# Designing a nanobody against a GST C-terminal domain-containing protein

Target, a GST C-terminal domain-containing protein from Gammaproteobacteria: MVDGELVVTESAAIINYLASKVADRQLKPVDGTPLRAKYDEMCFFLLCELEQPLWTAAKHKFALAEEYRVPEILTKTVAHEFHRAQTALLLLLEKRQFAVGDSFTMADIILTHTINWAQKFEFDVEEKLLKYRDRTIERPAYARAQQKIAASS

Starting nanobody, numbered sequentially along the chain: QVQLVESGGGLVQAGGSLKVSCAASGRTISGYSMAWFRQAPGKEREFVSGILILGNTHYADSVKGRFTISRDNTKNTVSLQMDSLKPEDTAVYYCAALNVLFIFKGEPKLYDYWGQGTQVTVSS

Predicted structure:
């Protein structure tokens, strides 16, 4: 029997672990620096504020047993919280081209993943975030990071 | 703009083994979570196995212990080694790619790219 199960991993934790394992400071800032503090802040924001509404949506779309689903929240609470999270994210991003600082990090991979996820669930995504995602996936650094992560596993 | 092409299907006797492969072109698969689905005549397409961007693997209960998914980023391929085949494994096997860090078992429509399929037939 096939149910609507979502296969889930702790993507941010795994990605941060792999970035540390390959010793690539461009993917994860060196500990004890101000840039590392901003990187950690962004990663926690992405996991706790931006992804959380999408996990709730997955639960009510297919991951919970049908008797526990409340699909009406998808256009109410969930949509509202995702919109608020995007507004907060845009403030954190200011006018930067990268999620953190002036260079590509694993935070850009996490954010790109989350934007793609939101679109698959048909949530409204701010135009500035869609443009950010489009630029990011075309960067050579994105392709190199994906290859380094795949090679490390 | 990823193109996926499956190969390696065929006829095999029950208890036998077969390996199907999925070759990708256009982009490297290292940026995608990859999955195998299968569809028997008159049935819905069902999840068989998946391999995430980070290398974690997942299997449907019906194939655990018999099937092994692997990825070769050098050849830009994903493979499914199928051992101890049963007549119930007869189906068209499809390769699929997804641009997020995990896979969806029960939601084929969320996958971005699909191959054309390869037929696997297991005779009794």
């Amino acid at each position: 029997m096939v149910d609507g199960e979502l296969v889930v991993t702790e993507s941010a934790a795994i990605i941060n672990y792999l970035a540390s394992k390959v010793a690539d400071r461009q993917l994860k800032p060196v500990d004890g620096t101000p840039l590392r503090a901003k990187y950690d802040e962004m990663c926690f924001f992405l996991l706790c504020e931006l992804e959380q509404p999408l996990w709730t949506a997955a639960k009510h779309k297919f991951a919970l047993a049908e008797e526990y689903r409340v699909p009406e929240i998808l256009t109410k609470t969930v949509a509202h919280e995702f919109h608020r999270a995007q507004t907060a994210l845009l403030l954190l991003l200011e006018k930067r081209q990268f999620a953190v600082g002036d260079s590509f990090t694993m935070a850009d991979i996490i954010l790109t993943h989350t934007i793609n996820w939101a679109q698959k669930f048909e949530f409204d995504v701010e135009e500035k975030l869609l443009k950010y995602r489009d630029r990011t996936i075309e960067r050579p650094a994105y392709a190199r990071a994906q290859q380094k992560i795949a090679a490390s596993s | 703009q990823v193109q996926l092409v499956e190969s390696g299907g065929g006829l095999v006797q029950a208890g036998g083994s077969l390996k199907v492969s999925c070759a990708a072109s256009g982009r490297t698969i290292s940026g995608y979570s990859m999955a195998w689905f299968r569809q028997a005549p008159g049935k819905e397409r069902e999840f068989v196995s998946g391999i995430l961007i980070l290398g974690n693997t997942h299997y449907a209960d019906s194939v655990k212990g018999r099937f092994t998914i692997s990825r070769d980023n050098t050849k830009n391929t994903v493979s499914l080694q199928m051992d101890s085949l049963k007549p119930e494994d007869t189906a068209v096997y499809y390769c699929a790619a997804l641009n997020v860090l995990f896979i969806f078992k029960g939601e084929p429509k969320l996958y971005d790219y699909w191959g054309q399929g390869t037929q696997v037939t297991v005779s009794s």

All structures and outcomes here were computed from models of the interface, and none was measured.

## CDR2 and the target's C-terminal end

The first variant combined L54H, F104S, K105N and L110F. In the starting design, which served as the reference, CDR2's Leu54 lay against target Ile149 and made a backbone hydrogen bond to Ser153. In CDR3, Phe104 touched target Leu6, Phe62 and Phe121, Lys105 paired backbones with Glu5 and touched Val7, and the backbone of Leu110 bonded to Lys120. Predicted affinity was far lower, and the complex could not be modelled reliably. Stripping a ring from a hydrophobic patch may have been costly, but the edits were not separated.

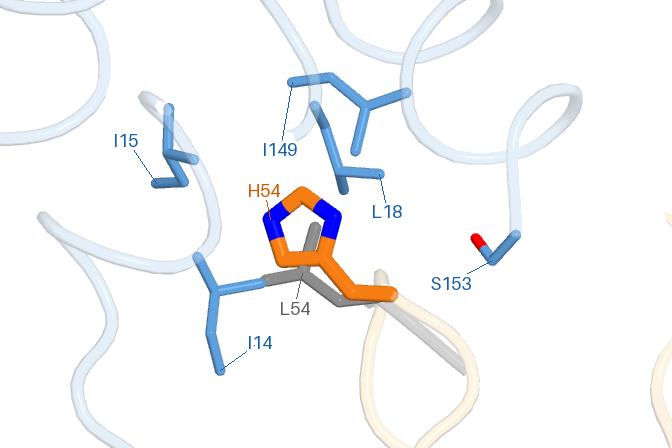
L54H laid onto the reference's pose near target Leu18, Ile149 and Ser153, with the old side chain gray, the new one orange and target residues blue. These views use one predicted model apiece and draw its polar contacts as dashes; the discussion ignores those that don't recur across predictions.

L54V alone then shortened the side chain that met target Ile149. The modelled interaction got stronger, and this variant became the reference. Val54 kept the Ile149 contact and the bond to Ser153 while adding target Ile14 and Leu18. Since a smaller residue reached more partners, the loop probably settled differently into this nonpolar patch.

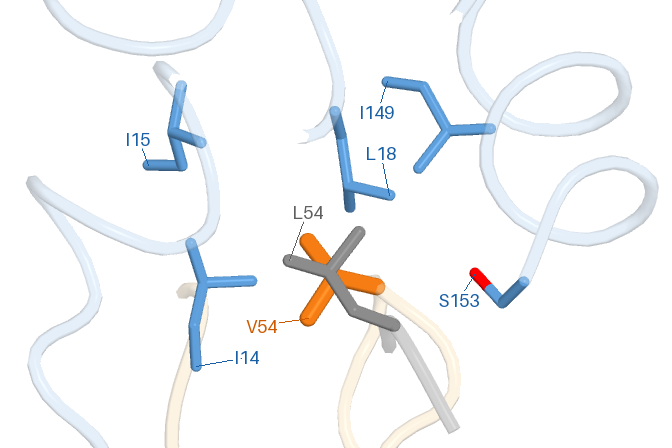
L54V among target Ile14, Leu18, Ile149 and Ser153.

Next came I29S, Y32F, I53L and F102I. Ile29 and Tyr32 in CDR1 had no consistent partners, Ile53 only grazed target Gln146, Ile149 and Ala150, and Phe102 rested on His113 and Trp117. Computed binding went up, and all four edits were carried forward. Phe32 now met target Ile109, Tyr142 and Gln146, Leu53 sat against Ile149 and Ala150, and Ile102 touched Val8, Thr9, Trp55 and Trp117. Ser29 remained free, while binder Asn73 gained a hydrogen bond to the backbone of target Ala150. Losing the hydroxyl may have made ring 32 easier to bury, though the gain belongs to the set.

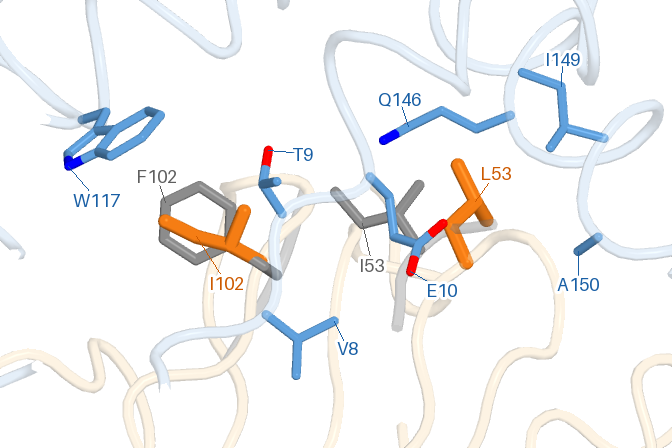
F102I and I53L with target Val8, Thr9, Trp117, Ile149 and Ala150.

L52I and V54F followed. In the reference, Leu52 had no lasting contact and Val54 touched target Leu18. The pair was predicted to stabilize the complex and was kept. Ile52 still had no partner, but Phe54 spanned target Ile15, Leu18, Met106 and Ile149, and the binder's framework Arg71 came against Ala150. The ring likely filled the hydrophobic patch more fully, although Ile52 could have helped indirectly.

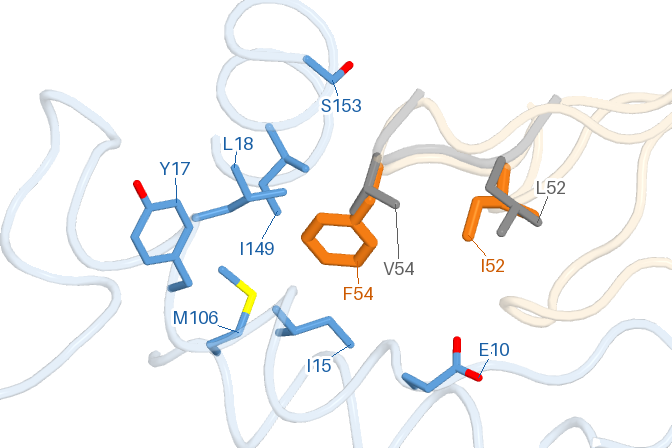
V54F and L52I with target Ile15, Leu18, Met106 and Ile149.

## CDR1, CDR3 and the surface around target Lys120

N99Q and G106H both changed CDR3. Asn99 had touched target Asn116, bonded to it through the backbone and also hydrogen-bonded to Lys120, whereas Gly106 had no regular partner. This variant was computed to be strongly unfavorable and was dropped. No trustworthy pose emerged. The longer glutamine may have misplaced the amide, or the loop may have needed glycine's flexibility.

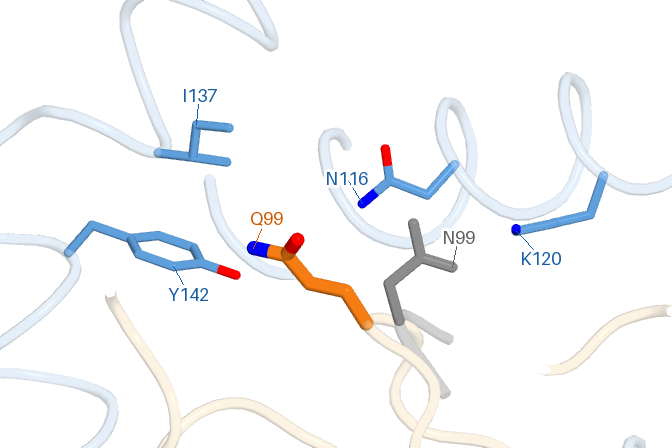
N99Q beside target Asn116 and Lys120.

Another variant reverted two CDR1 residues, with S29I and F32Y, and added H58Y and E107P. Ser29 and His58 made no persistent contacts, Phe32 lay among target Thr112, His113, Tyr142 and Gln146, and Glu107 touched Phe62. Computed binding fell steeply, so the reference stood. With no dependable pose the cause was unclear, but a buried hydroxyl at 32 or a proline constraining CDR3 would be plausible.

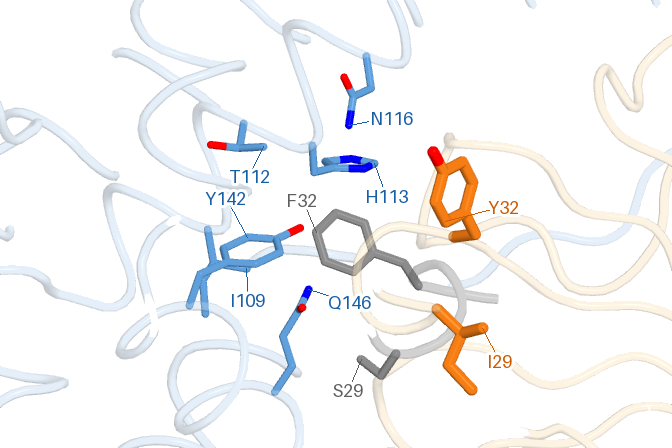
F32Y and S29I with target Thr112, His113, Tyr142 and Gln146.

F32V altered the same ring, alongside L98D at a leucine that leaned on target Lys120. The modelled interaction got much weaker, and neither edit was kept. Asp98 did form a salt bridge with Lys120, as did binder Arg27 with target Glu138. However, Val32 merely brushed Gln146, binder Arg71 lost target Ala150 and Ser153, and binder Asn99 lost its backbone bond to Asn116. The new charge pairs apparently could not repay the lost packing and hydrogen bonds.

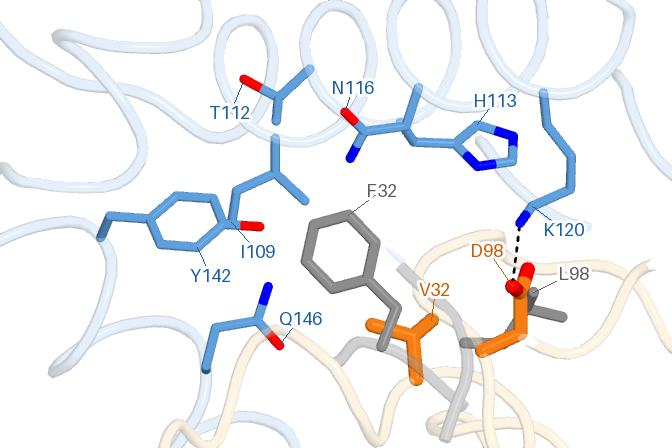
F32V and L98D with target His113, Lys120, Tyr142 and Gln146.

K105N and D112W replaced two charged CDR3 residues. In this reference, Lys105 formed a salt bridge with target Asp3, and Asp112 another with Lys120. The edits were predicted to destabilize the complex severely and were discarded. The binder could not be placed with confidence. Neither replacement could form a salt bridge, which may explain the result, as might tryptophan's bulk.

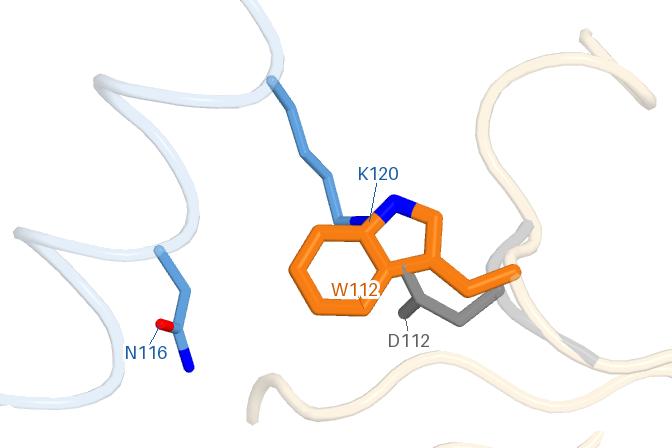
D112W laid onto the reference's pose beside target Asn116 and Lys120.

N99A, I103L, F104R and E107H were then made together. Asn99 held target Asn116 and Lys120, Ile103 lightly touched Leu6 and Val7, Phe104 met Phe62 and Phe121, and Glu107 also met Phe62. Predicted affinity dropped sharply, leaving the reference unchanged. No credible pose was found. Alanine removed a hydrogen-bonding amide and arginine brought a positive charge to a hydrophobic site near target Lys120, and either could have been responsible.

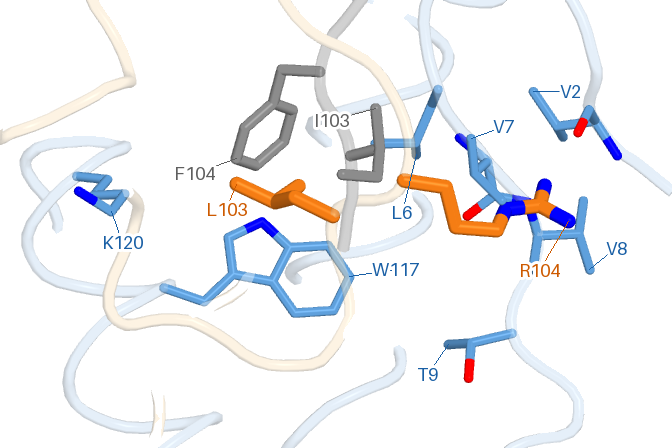
F104R and I103L laid onto the reference's pose near target Leu6, Val7, Trp117 and Lys120.

## Around target His113 and Val7

N56M changed a CDR2 residue that skimmed target Ile14, and the accompanying L101V changed one that lay against His113 and bonded to it through the backbone. Computed binding went far down, and the variant was set aside. Met56 made firmer contact with Ile14, and Val101 kept both interactions with His113. Elsewhere, binder Ile102 lost His113 and Arg71 lost target Ala150 and Ser153. This suggested a shifted binder, although the local contacts did not explain so large a penalty.

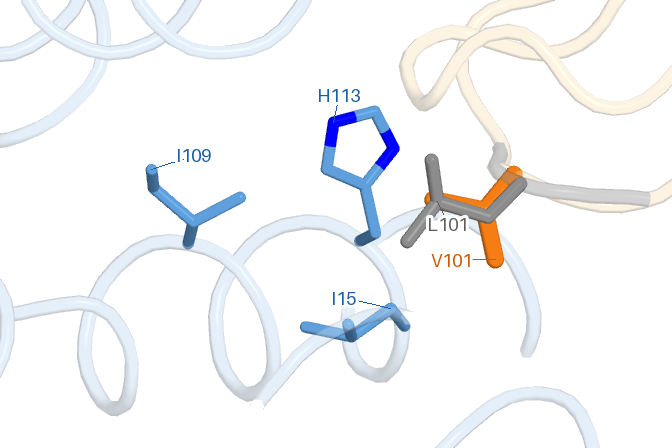
L101V with target Ile15, Ile109 and His113.

L101S and L110D exchanged leucines for polar residues, one at target His113 and the other where the backbone bonded to Lys120. This was computed to be highly unfavorable, and the reference was retained. The pose was too uncertain to read. Backbone bonds need no particular side chain in principle, so the leucines may have mattered for burial or for the shape of CDR3.

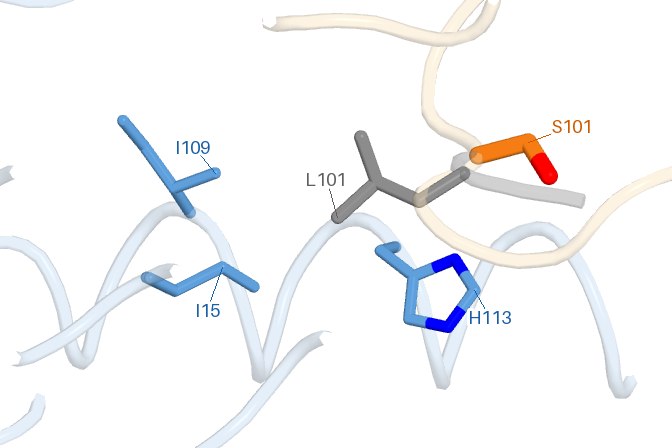
L101S laid onto the reference's pose near target Ile15, Ile109 and His113.

In the next variant, G31I and H58Y, the glycine had only glanced off target Gln146 and the histidine had no stable partner. Predicted affinity was higher, making this the new reference. Ile31 still hardly reached Gln146, but Tyr58 lay against target Val7. Binder Arg27 gained a salt bridge to Glu138 and Ser29 met Tyr142 and Ala143, while Asn73 let go of Ala150. Covering Val7 and reseating CDR1 may both have helped. H58Y had also appeared in the poorly predicted variant containing E107P, so that loss probably came from its companions.

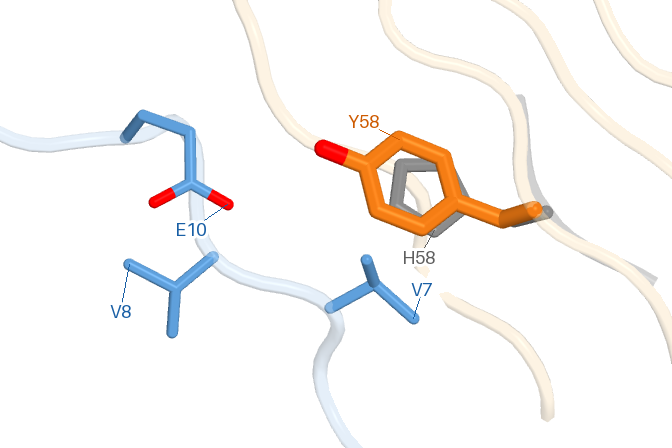
H58Y with target Val7, Val8 and Glu10.

## The target's aromatic residues

F32L replaced the ring contacting target Ile109, His113, Tyr142 and Gln146, and E107L replaced the glutamate at Phe62. The modelled interaction was essentially unchanged, and the reference stayed. Leu32 kept only His113. Leu107 touched Phe62, but binder Phe104 and Leu110 lost it. Gains and losses may have cancelled, and in this combination position 32 did not need to be aromatic.

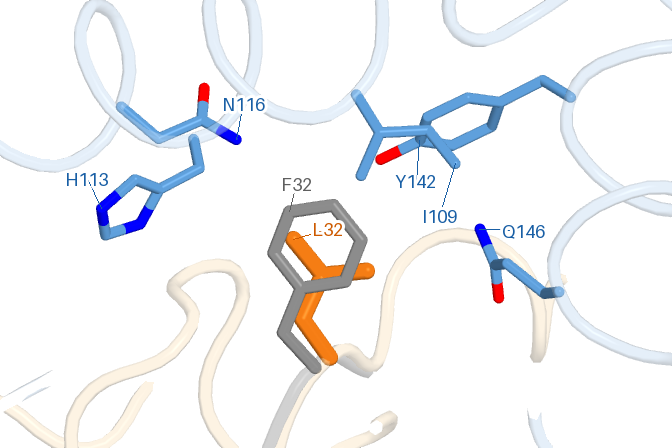
F32L with target Ile109, His113, Tyr142 and Gln146.

V100Y and I102V changed neighboring CDR3 residues. Val100 sat against target Asn116, Trp117 and Lys120, and Ile102 against His113 and Trp117. They were predicted to destabilize the complex markedly and were not adopted. Tyr100 kept valine's partners and added His113, while Val102 touched Trp55 and Trp117. Despite some gains elsewhere, binder Leu98 lost its contact with Lys120, Asn99 lost its hydrogen bond to that lysine, and Phe104 left Phe62. The larger ring may have pushed its neighbors out of place.

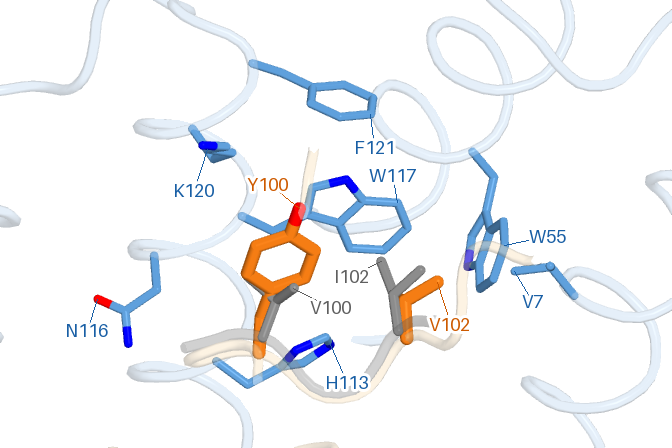
V100Y and I102V with target Trp55, His113, Asn116, Trp117 and Lys120.

V100Y was also made alone, at the same valine beside target Asn116, Trp117 and Lys120. Predicted affinity was again much lower, so the valine stayed. This time no reliable pose was obtained. Tyrosine was thus sufficient for a large predicted loss, probably because the site had too little room.

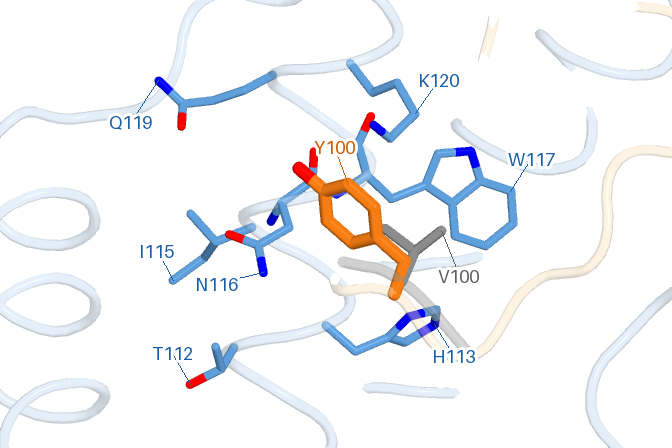
V100Y laid onto the reference's pose near target Asn116, Trp117 and Lys120.

## What the target wants

The best design carried I29S, G31I, Y32F, L52I, I53L, L54F, H58Y and F102I. Its interface was modelled with confidence, and its predicted affinity was far above that of the start.

Final sequence: QVQLVESGGGLVQAGGSLKVSCAASGRTSSIFSMAWFRQAPGKEREFVSGIILFGNTYYADSVKGRFTISRDNTKNTVSLQMDSLKPEDTAVYYCAALNVLIIFKGEPKLYDYWGQGTQVTVSS

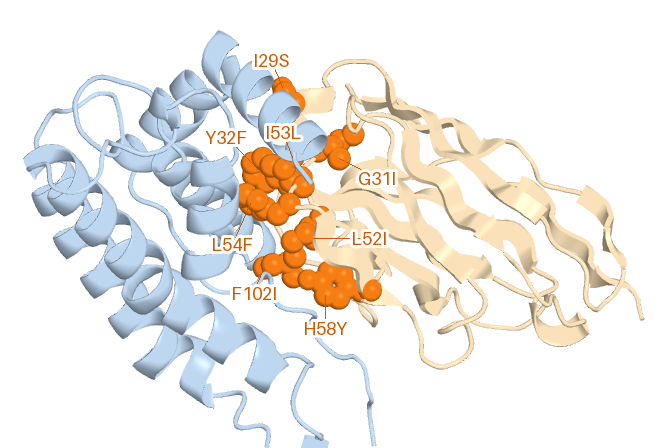
The final complex, with the target pale blue, the binder pale orange and side chains that differ from the start as orange spheres.

The predictions favored hydrophobic coverage from CDR1 and CDR2. That meant Phe54 at target Leu18, Met106 and Ile149, Leu53 beside Ile149, Tyr58 over Val7, and phenylalanine or perhaps leucine at 32 near His113. Binder Arg27 added a salt bridge to target Glu138, and framework Arg71 and Lys75 met the target's C-terminal end.

In CDR3, the predictions favored keeping most of the starting loop. Binder Leu98, Asn99, Leu110 and Asp112 surrounded target Lys120 with nonpolar contact, hydrogen bonds and a negative charge. Compact Val100 and aliphatic Leu101 and Ile102 covered target His113 and Trp117, aromatic Phe104 met Phe62 and Phe121, and Ile103 and Lys105 paired backbones with Val7 and Glu5.

The clearest thing to avoid was tyrosine at 100. Variants that shortened Leu101, made Phe104 polar, put valine at 32 or replaced the partners of target Lys120 were also predicted to bind much more weakly, though each carried other edits that may share the blame.